Client: The target is ribonuclease VapC from Pseudomonadota.

Target sequence: MQTQYLLDTNICIYISKHQPENVRQHFEKHLPSRNILISVVTLGELRFGAEKSQSKEKALKVIDEFTSMIQVAELDEDVADHYAQIRQALSSQGQIIGSNDLWLAAHARANNWVMVTNNEKEFLRVDGLRVENWVSTPL

Starting binder: GDQVVREELKEEAERLIARAERLIAERNKDKNNSAVPVFIYARVELNYVLENIEGDLDDLIERVEFIKRMIREVLEAQ

In silico complex, binder last:
């Protein structure tokens, strides 16, 4: 079974800016295998960034080109179940994770995808979530 | 020196972009072609090289050489 990688917003921005080198190398390694995804939640965040941009049309074209190279995953009921379980588990430990990051954790865990982020401390709080940091991890 | 190498690299990047565009057009007939994302990425990265042609020469050379290898390996796998 092929490993699938779910990218957060910051990793996507690094790729679109062509650095840092570690992120680029990881992306290039996995791109031919067609196993790189973003959640529709991340697509929403990218498009919100474009809505705020002084060059909205240019920013949207960059996003469209990026999404033509990877897959965009929609949320479903299995993700909602994981969201509820993760939220309850973290709350019972007095821990809070950002709302969109909570959805990403749920999305990745529901599908046994690897969560790719430079904010690994937040995601490592989630039991059963596989996490990689493409910024700090050399190939 | 460096300026001759940059000009040669610029010409190579332009040729590779043209090649990537032809490969995209040829393969995009079937929307599920798994090589098309690689050719799109090649175009994206080579345009970055052209936009930054006065930058770190070692970095630019490495990017172009990697793209050449990536295109070759994808074509050989088909």
């Amino acid at each position: 079974m092929q490993t699938q990688y779910l990218l957060d917003t910051n990793i996507c921005i690094y790729i679109s800016k062509h650095q840092p080198e570690n992120v680029r190398q990881h992306f290039e390694k996995h791109l031919p295998s067609r196993n790189i995804l973003i959640s529709v939640v991340t697509l929403g965040e990218l498009r919100f960034g474009a809505e705020k941009s002084q060059s909205k049309e240019k920013a949207l074209k960059v996003i469209d080109e990026f999404t033509s190279m990877i897959q965009v995953a929609e949320l479903d009921e299995d993700v909602a179940d994981h969201y509820a379980q993760i939220r309850q588990a973290l709350s019972s430990q007095g821990q809070i994770i950002g709302s969109n990051d909570l959805w990403l954790a749920a999305h990745a865990r529901a599908n046994n995808w690897v969560m790719v982020t430079n904010n690994e401390k937040e995601f490592l709080r989630v039991d059963g979530l596989r996490v990689e940091n493409w910024v700090s991890t050399p190939l | 020196g460096d300026q001759v190498v940059r000009e040669e690299l610029k010409e190579e990047a332009e040729r590779l972009i043209a090649r990537a565009e032809r490969l995209i057009a040829e393969r995009n007939k079937d929307k599920n072609n798994s090589a098309v994302p690689v050719f799109i990425y090649a175009r994206v990265e080579l345009n970055y090289v052209l936009e930054n042609i006065e930058g770190d020469l070692d970095d630019l050379i490495e990017r172009v050489e990697f793209i050449k290898r990536m295109i070759r390996e994808v074509l050989e796998a088909q």

Consultant: Every structure and outcome here reflects a computed view of the interface, not a laboratory measurement.

Client: Is the Tyr41Phe version a better binder than the starting design?

Consultant: No, it is predicted to be far poorer. Phenylalanine still lies against the target's Phe27, Glu28, Leu31 and Met69, and even reaches Arg24. But it lacks the hydroxyl that hydrogen-bonds to Glu28, which suggests that this bond matters greatly.

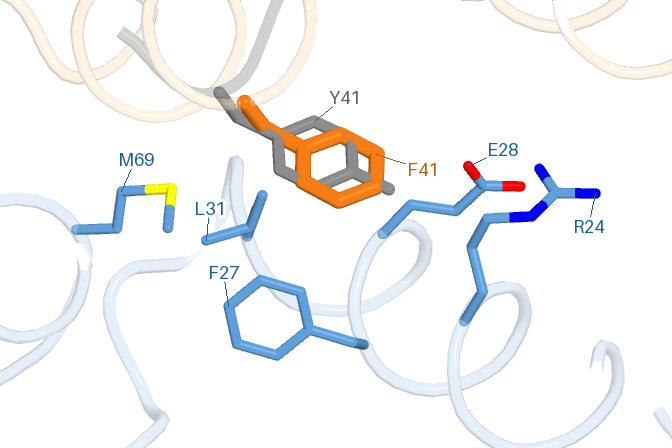
Tyr41Phe, with the old side chain gray, the new one orange, and target Arg24, Phe27, Glu28, Leu31 and Met69 blue. Here and below, any dashes link polar atoms that lie close in one sampled model; the description keeps to bonds found in a majority of the models.

Client: What would you expect Met70His to do to binding strength?

Consultant: Probably weaken it. Both side chains touch target Glu28, while binder Phe66 shifts from that residue to target Gln25. A rigid, polar ring may fit here less comfortably than flexible methionine.

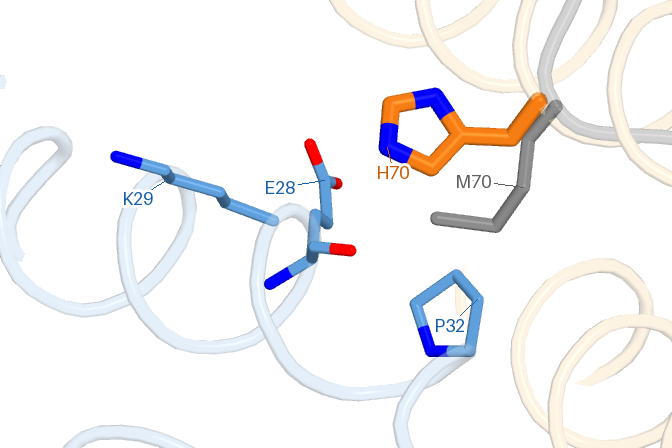
Met70His beside target Glu28, Lys29 and Pro32.

Client: Could Val44Ser boost binding?

Consultant: Yes, the prediction is stronger binding, so this becomes the parent, the design that further substitutions build on. Valine only rests against target Glu65, whereas serine hydrogen-bonds to it, and binder Ile40 now touches it too. A small hydroxyl plausibly suits that carboxylate better than a hydrocarbon does.

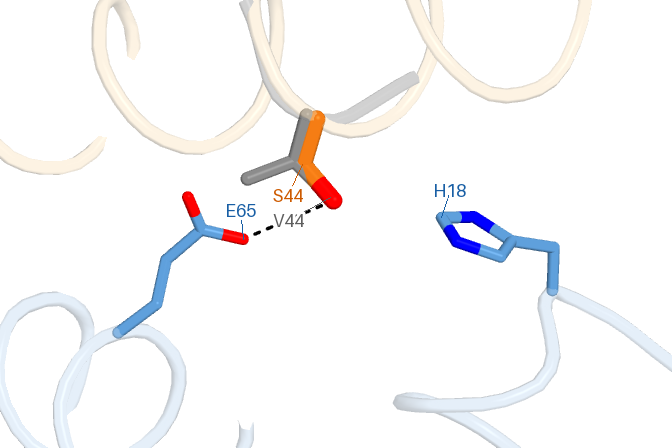
Val44Ser with target His18 and Glu65.

Client: If I introduce Pro37Arg, does binding go down?

Consultant: Yes, predicted binding drops. Arginine keeps proline's contacts with target Arg34 and Met69, but brings its positive charge close to Arg34. Repulsion is the likely cost.

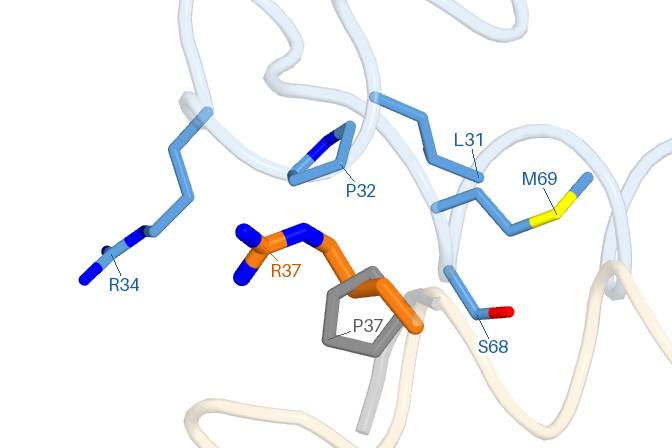
Pro37Arg among target Leu31, Pro32, Arg34, Ser68 and Met69.

Client: Does Tyr48Thr make a better binder than the parent?

Consultant: No, a poorer one, as modelled. Threonine still touches target His18 but loses tyrosine's hydrogen bond to target Gln19. Binder Arg63 also trades its bond to the His18 backbone for a salt bridge with target Glu28, and binder Glu62 loses its bridge to target Arg24. The large ring may help keep this network arranged.

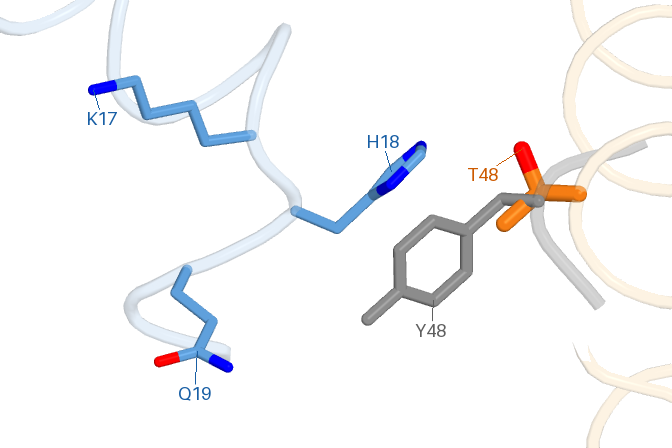
Tyr48Thr near target Lys17, His18 and Gln19.

Client: What should I expect from Glu62Trp?

Consultant: Much weaker predicted binding. Glutamate forms a salt bridge with target Arg24, which the uncharged tryptophan only grazes. Binder Arg63 also loses its hold on target Arg24 and the His18 backbone, so the damage seems to spread beyond one charge pair.

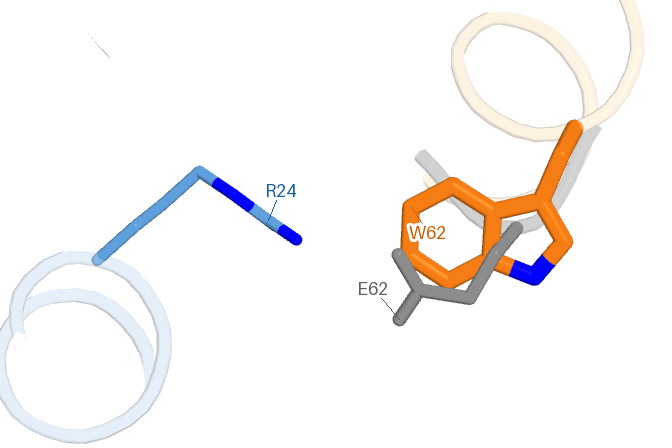
Glu62Trp beside target Arg24.

Client: Could Ser34Pro strengthen binding?

Consultant: No, computed binding stays about level, and the parent keeps serine. In this binder loop, proline settles against target Arg34, which serine scarcely reaches, but the added contact brings no evident benefit.

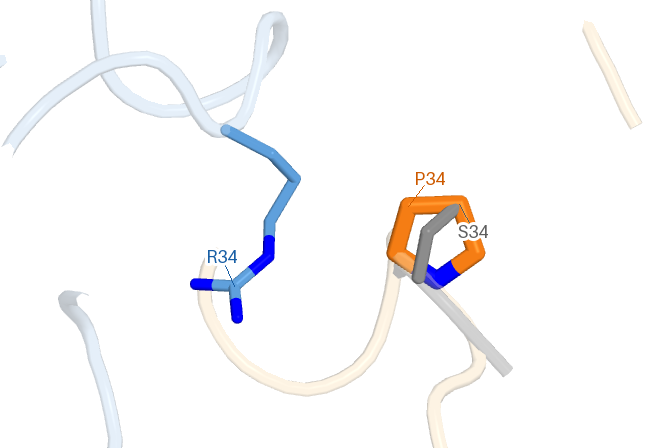
Ser34Pro next to target Arg34.

Client: Does binding fall with Met70Asp?

Consultant: Yes, it is predicted to fall. In this parent, methionine leans on target Pro32. Aspartate gives that up and sets a negative charge beside target Glu28. Together with the histidine result, this suggests a preference for a nonpolar side chain.

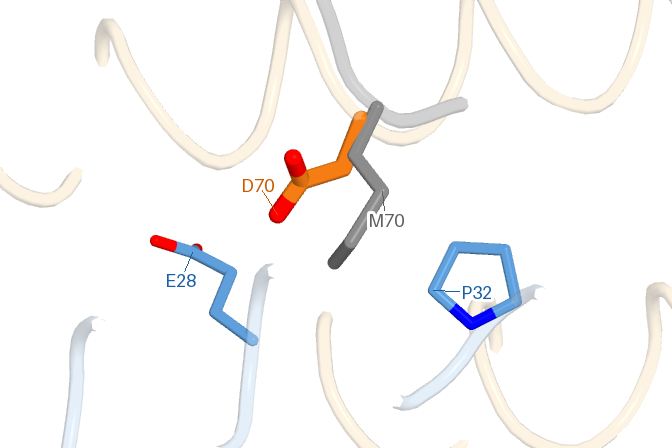
Met70Asp with target Glu28 and Pro32.

Client: Is Tyr41Val an improvement on the parent?

Consultant: No, it is predicted to bind far more poorly. No reliable bound arrangement emerges, so valine's contacts cannot be described. Presumably it is too short to replace tyrosine's broad packing, and it has no hydroxyl to offer target Glu28.

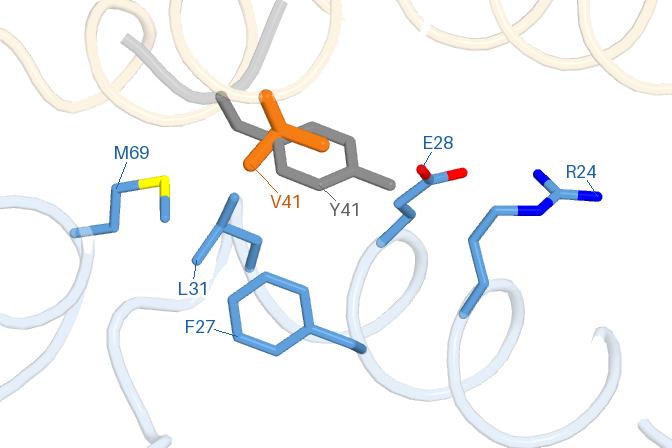
Tyr41Val with target Arg24, Phe27, Glu28, Leu31 and Met69.

Client: How would Arg63Gln affect binding strength?

Consultant: I would expect it to weaken greatly. Arginine hydrogen-bonds to the backbone of target His18 and lies along target Arg24, despite their like charges. Glutamine hydrogen-bonds to Arg24 instead, and binder Glu62 loses its salt bridge there. The new bond apparently cannot repay those losses.

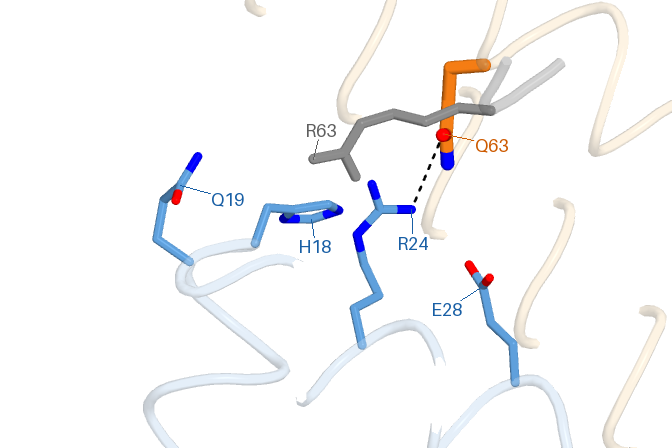
Arg63Gln among target His18, Gln19, Arg24 and Glu28.

Client: Could Glu45Asn raise affinity?

Consultant: No, it lowers predicted affinity. Asparagine turns a like-charge encounter with target Glu28 into a hydrogen bond, but loses glutamate's hydrogen bond to target His18. Although binder Ser44 picks up a bond to His18, the original one may be worth more.

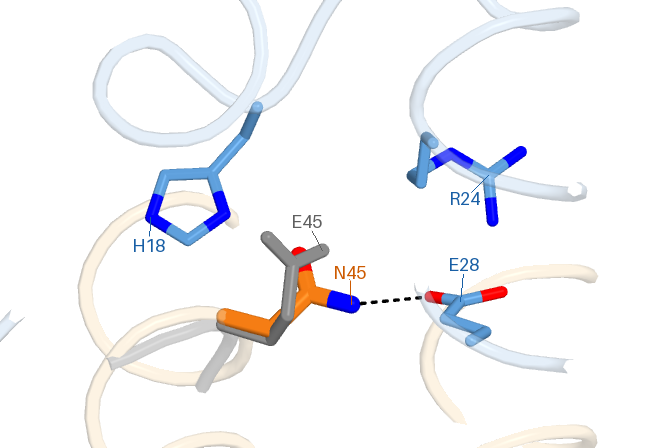
Glu45Asn near target His18, Arg24 and Glu28.

Client: And with Arg63Ala, does binding go down?

Consultant: Yes, modelled binding drops sharply. Alanine makes no lasting contact with the target, and the bridge from binder Glu62 to target Arg24 disappears again. Both replacements suggest that arginine does two jobs, reaching the target's backbone and supporting its own neighbor.

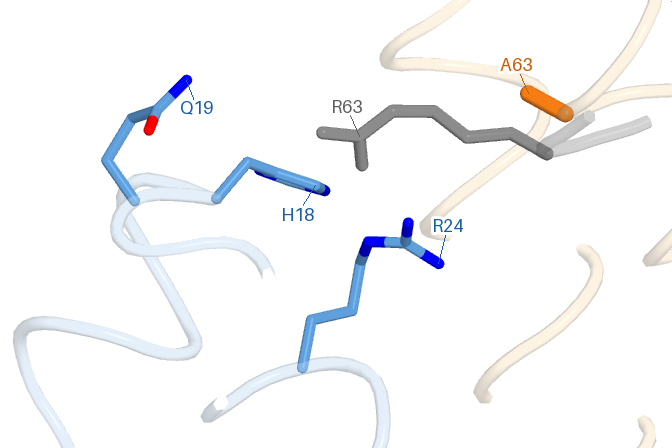
Arg63Ala with target His18, Gln19 and Arg24.

Client: Is the Phe66Thr version a better binder?

Consultant: Yes, it is predicted to be better, and it becomes the parent, with Ser44 retained. Phenylalanine presses against target Glu28, while threonine hardly touches it. Removing a bulky, greasy ring from beside a charge may help, though no new contact explains the gain.

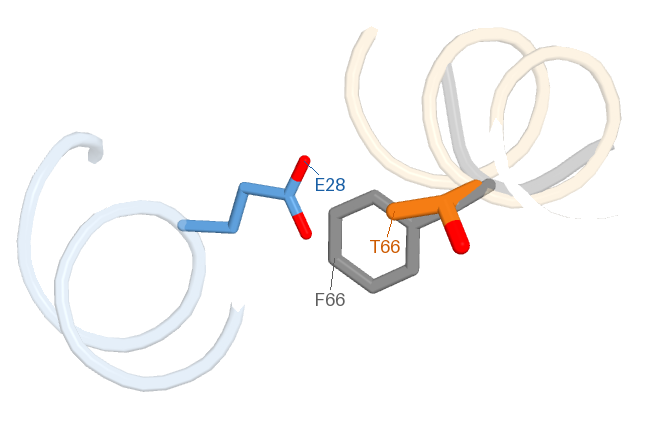
Phe66Thr beside target Glu28.

Client: What would Val38Met do to binding?

Consultant: Weaken it, by the prediction. Methionine keeps valine's contact with target Pro32 and adds Leu31, but binder Glu45 stops packing against target His18. The longer side chain may nudge the binder's second helix out of position.

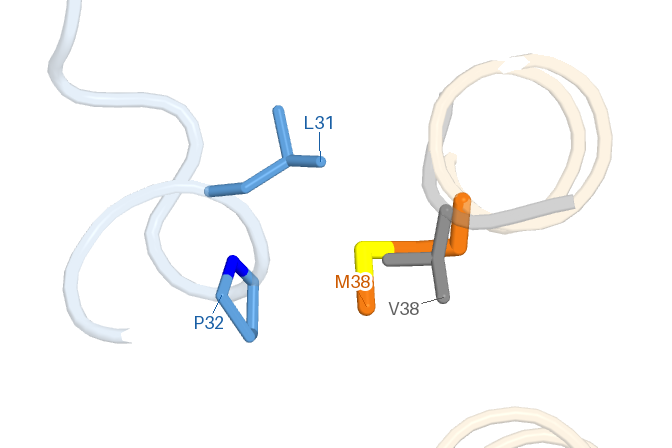
Val38Met next to target Leu31 and Pro32.

Client: Could Tyr41Val boost binding in the current parent?

Consultant: No, predicted binding is again greatly reduced. In this round valine touches target Phe27, Leu31 and Met69, but loses both the packing and the hydrogen bond with Glu28. Among other shifts, binder Ser44 and Asp59 lose their bonds to target Glu65 and Arg24, respectively. As with phenylalanine, hydrophobic contact alone seems insufficient.

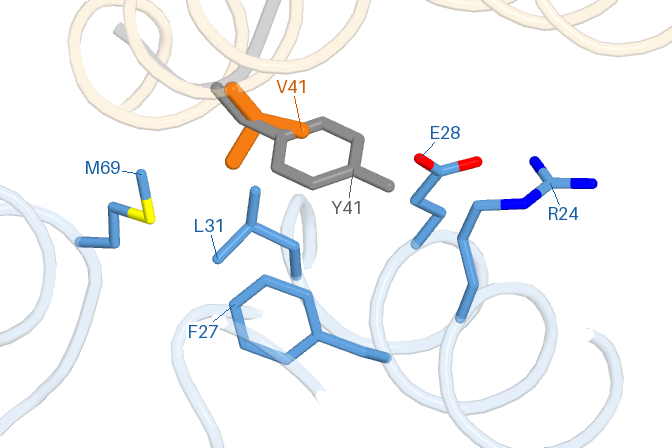
Tyr41Val among target Arg24, Phe27, Glu28, Leu31 and Met69.

Client: If I introduce Val38Trp, does binding decline?

Consultant: Yes, steeply in the prediction. Tryptophan still meets target Pro32, but binder Pro37 and Glu45 lose their packing against target Met69 and His18, and binder Ser44 loses its bond to target Glu65. New polar contacts from binder Arg43 and Tyr48 apparently do not compensate. As with methionine, extra bulk seems to unseat the helix.

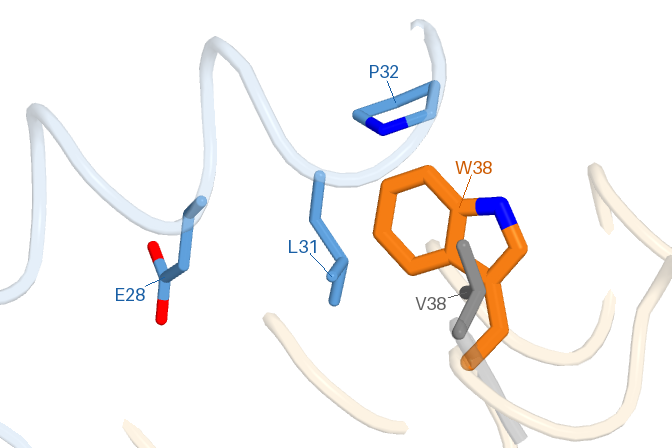
Val38Trp near target Glu28, Leu31 and Pro32.

Client: Does Val74Ala bind better than the parent?

Consultant: No, they are predicted to be on par, so valine stays. Neither side chain has a consistent target contact. Binder Arg43 gains a salt bridge with target Glu65, without evident benefit.

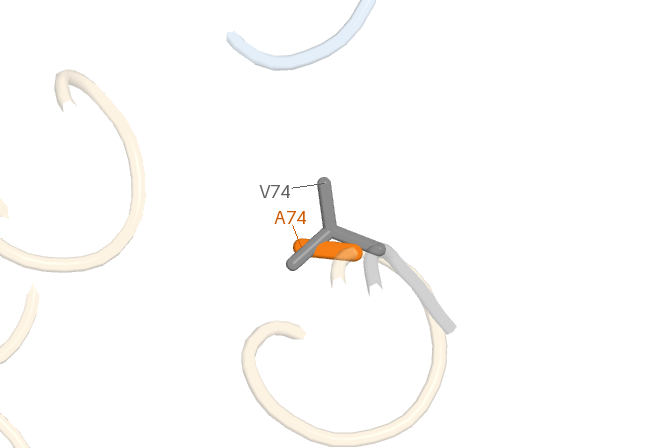
Val74Ala, with no target residue close enough to be drawn.

Client: Which design is best overall?

Consultant: The Val44Ser/Phe66Thr design, which is predicted to bind far better than the start and has a confidently modelled interface.

Its sequence: GDQVVREELKEEAERLIARAERLIAERNKDKNNSAVPVFIYARSELNYVLENIEGDLDDLIERVETIKRMIREVLEAQ

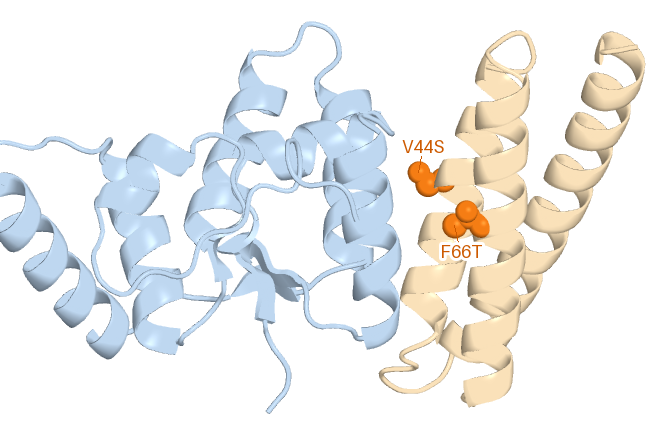
The whole complex, with the target pale blue, the binder pale orange and the Val44Ser/Phe66Thr side chains as orange spheres.

Client: What does this target want from a binder?

Consultant: On the binder's second helix, the predictions favor Tyr41, with its ring against target Phe27, Leu31 and Met69 and its hydroxyl bonded to Glu28. Nearby they favor compact, nonpolar Pro37 and Val38, a small hydrogen-bond donor at 44 facing target Glu65, and Glu45 and Tyr48 against target His18.

On the third helix, they favor acidic Glu62 paired with target Arg24, and the long reach of Arg63 to the target's His18 backbone. Binder Asp59 also pairs with Arg24, though no substitution tests it. Threonine is preferred to phenylalanine at 66, and methionine to histidine or aspartate at 70.

They disfavor extra bulk at binder position 38, a positive charge at 37, and above all the loss of the polar bonds made by Tyr41, Glu62 and Arg63.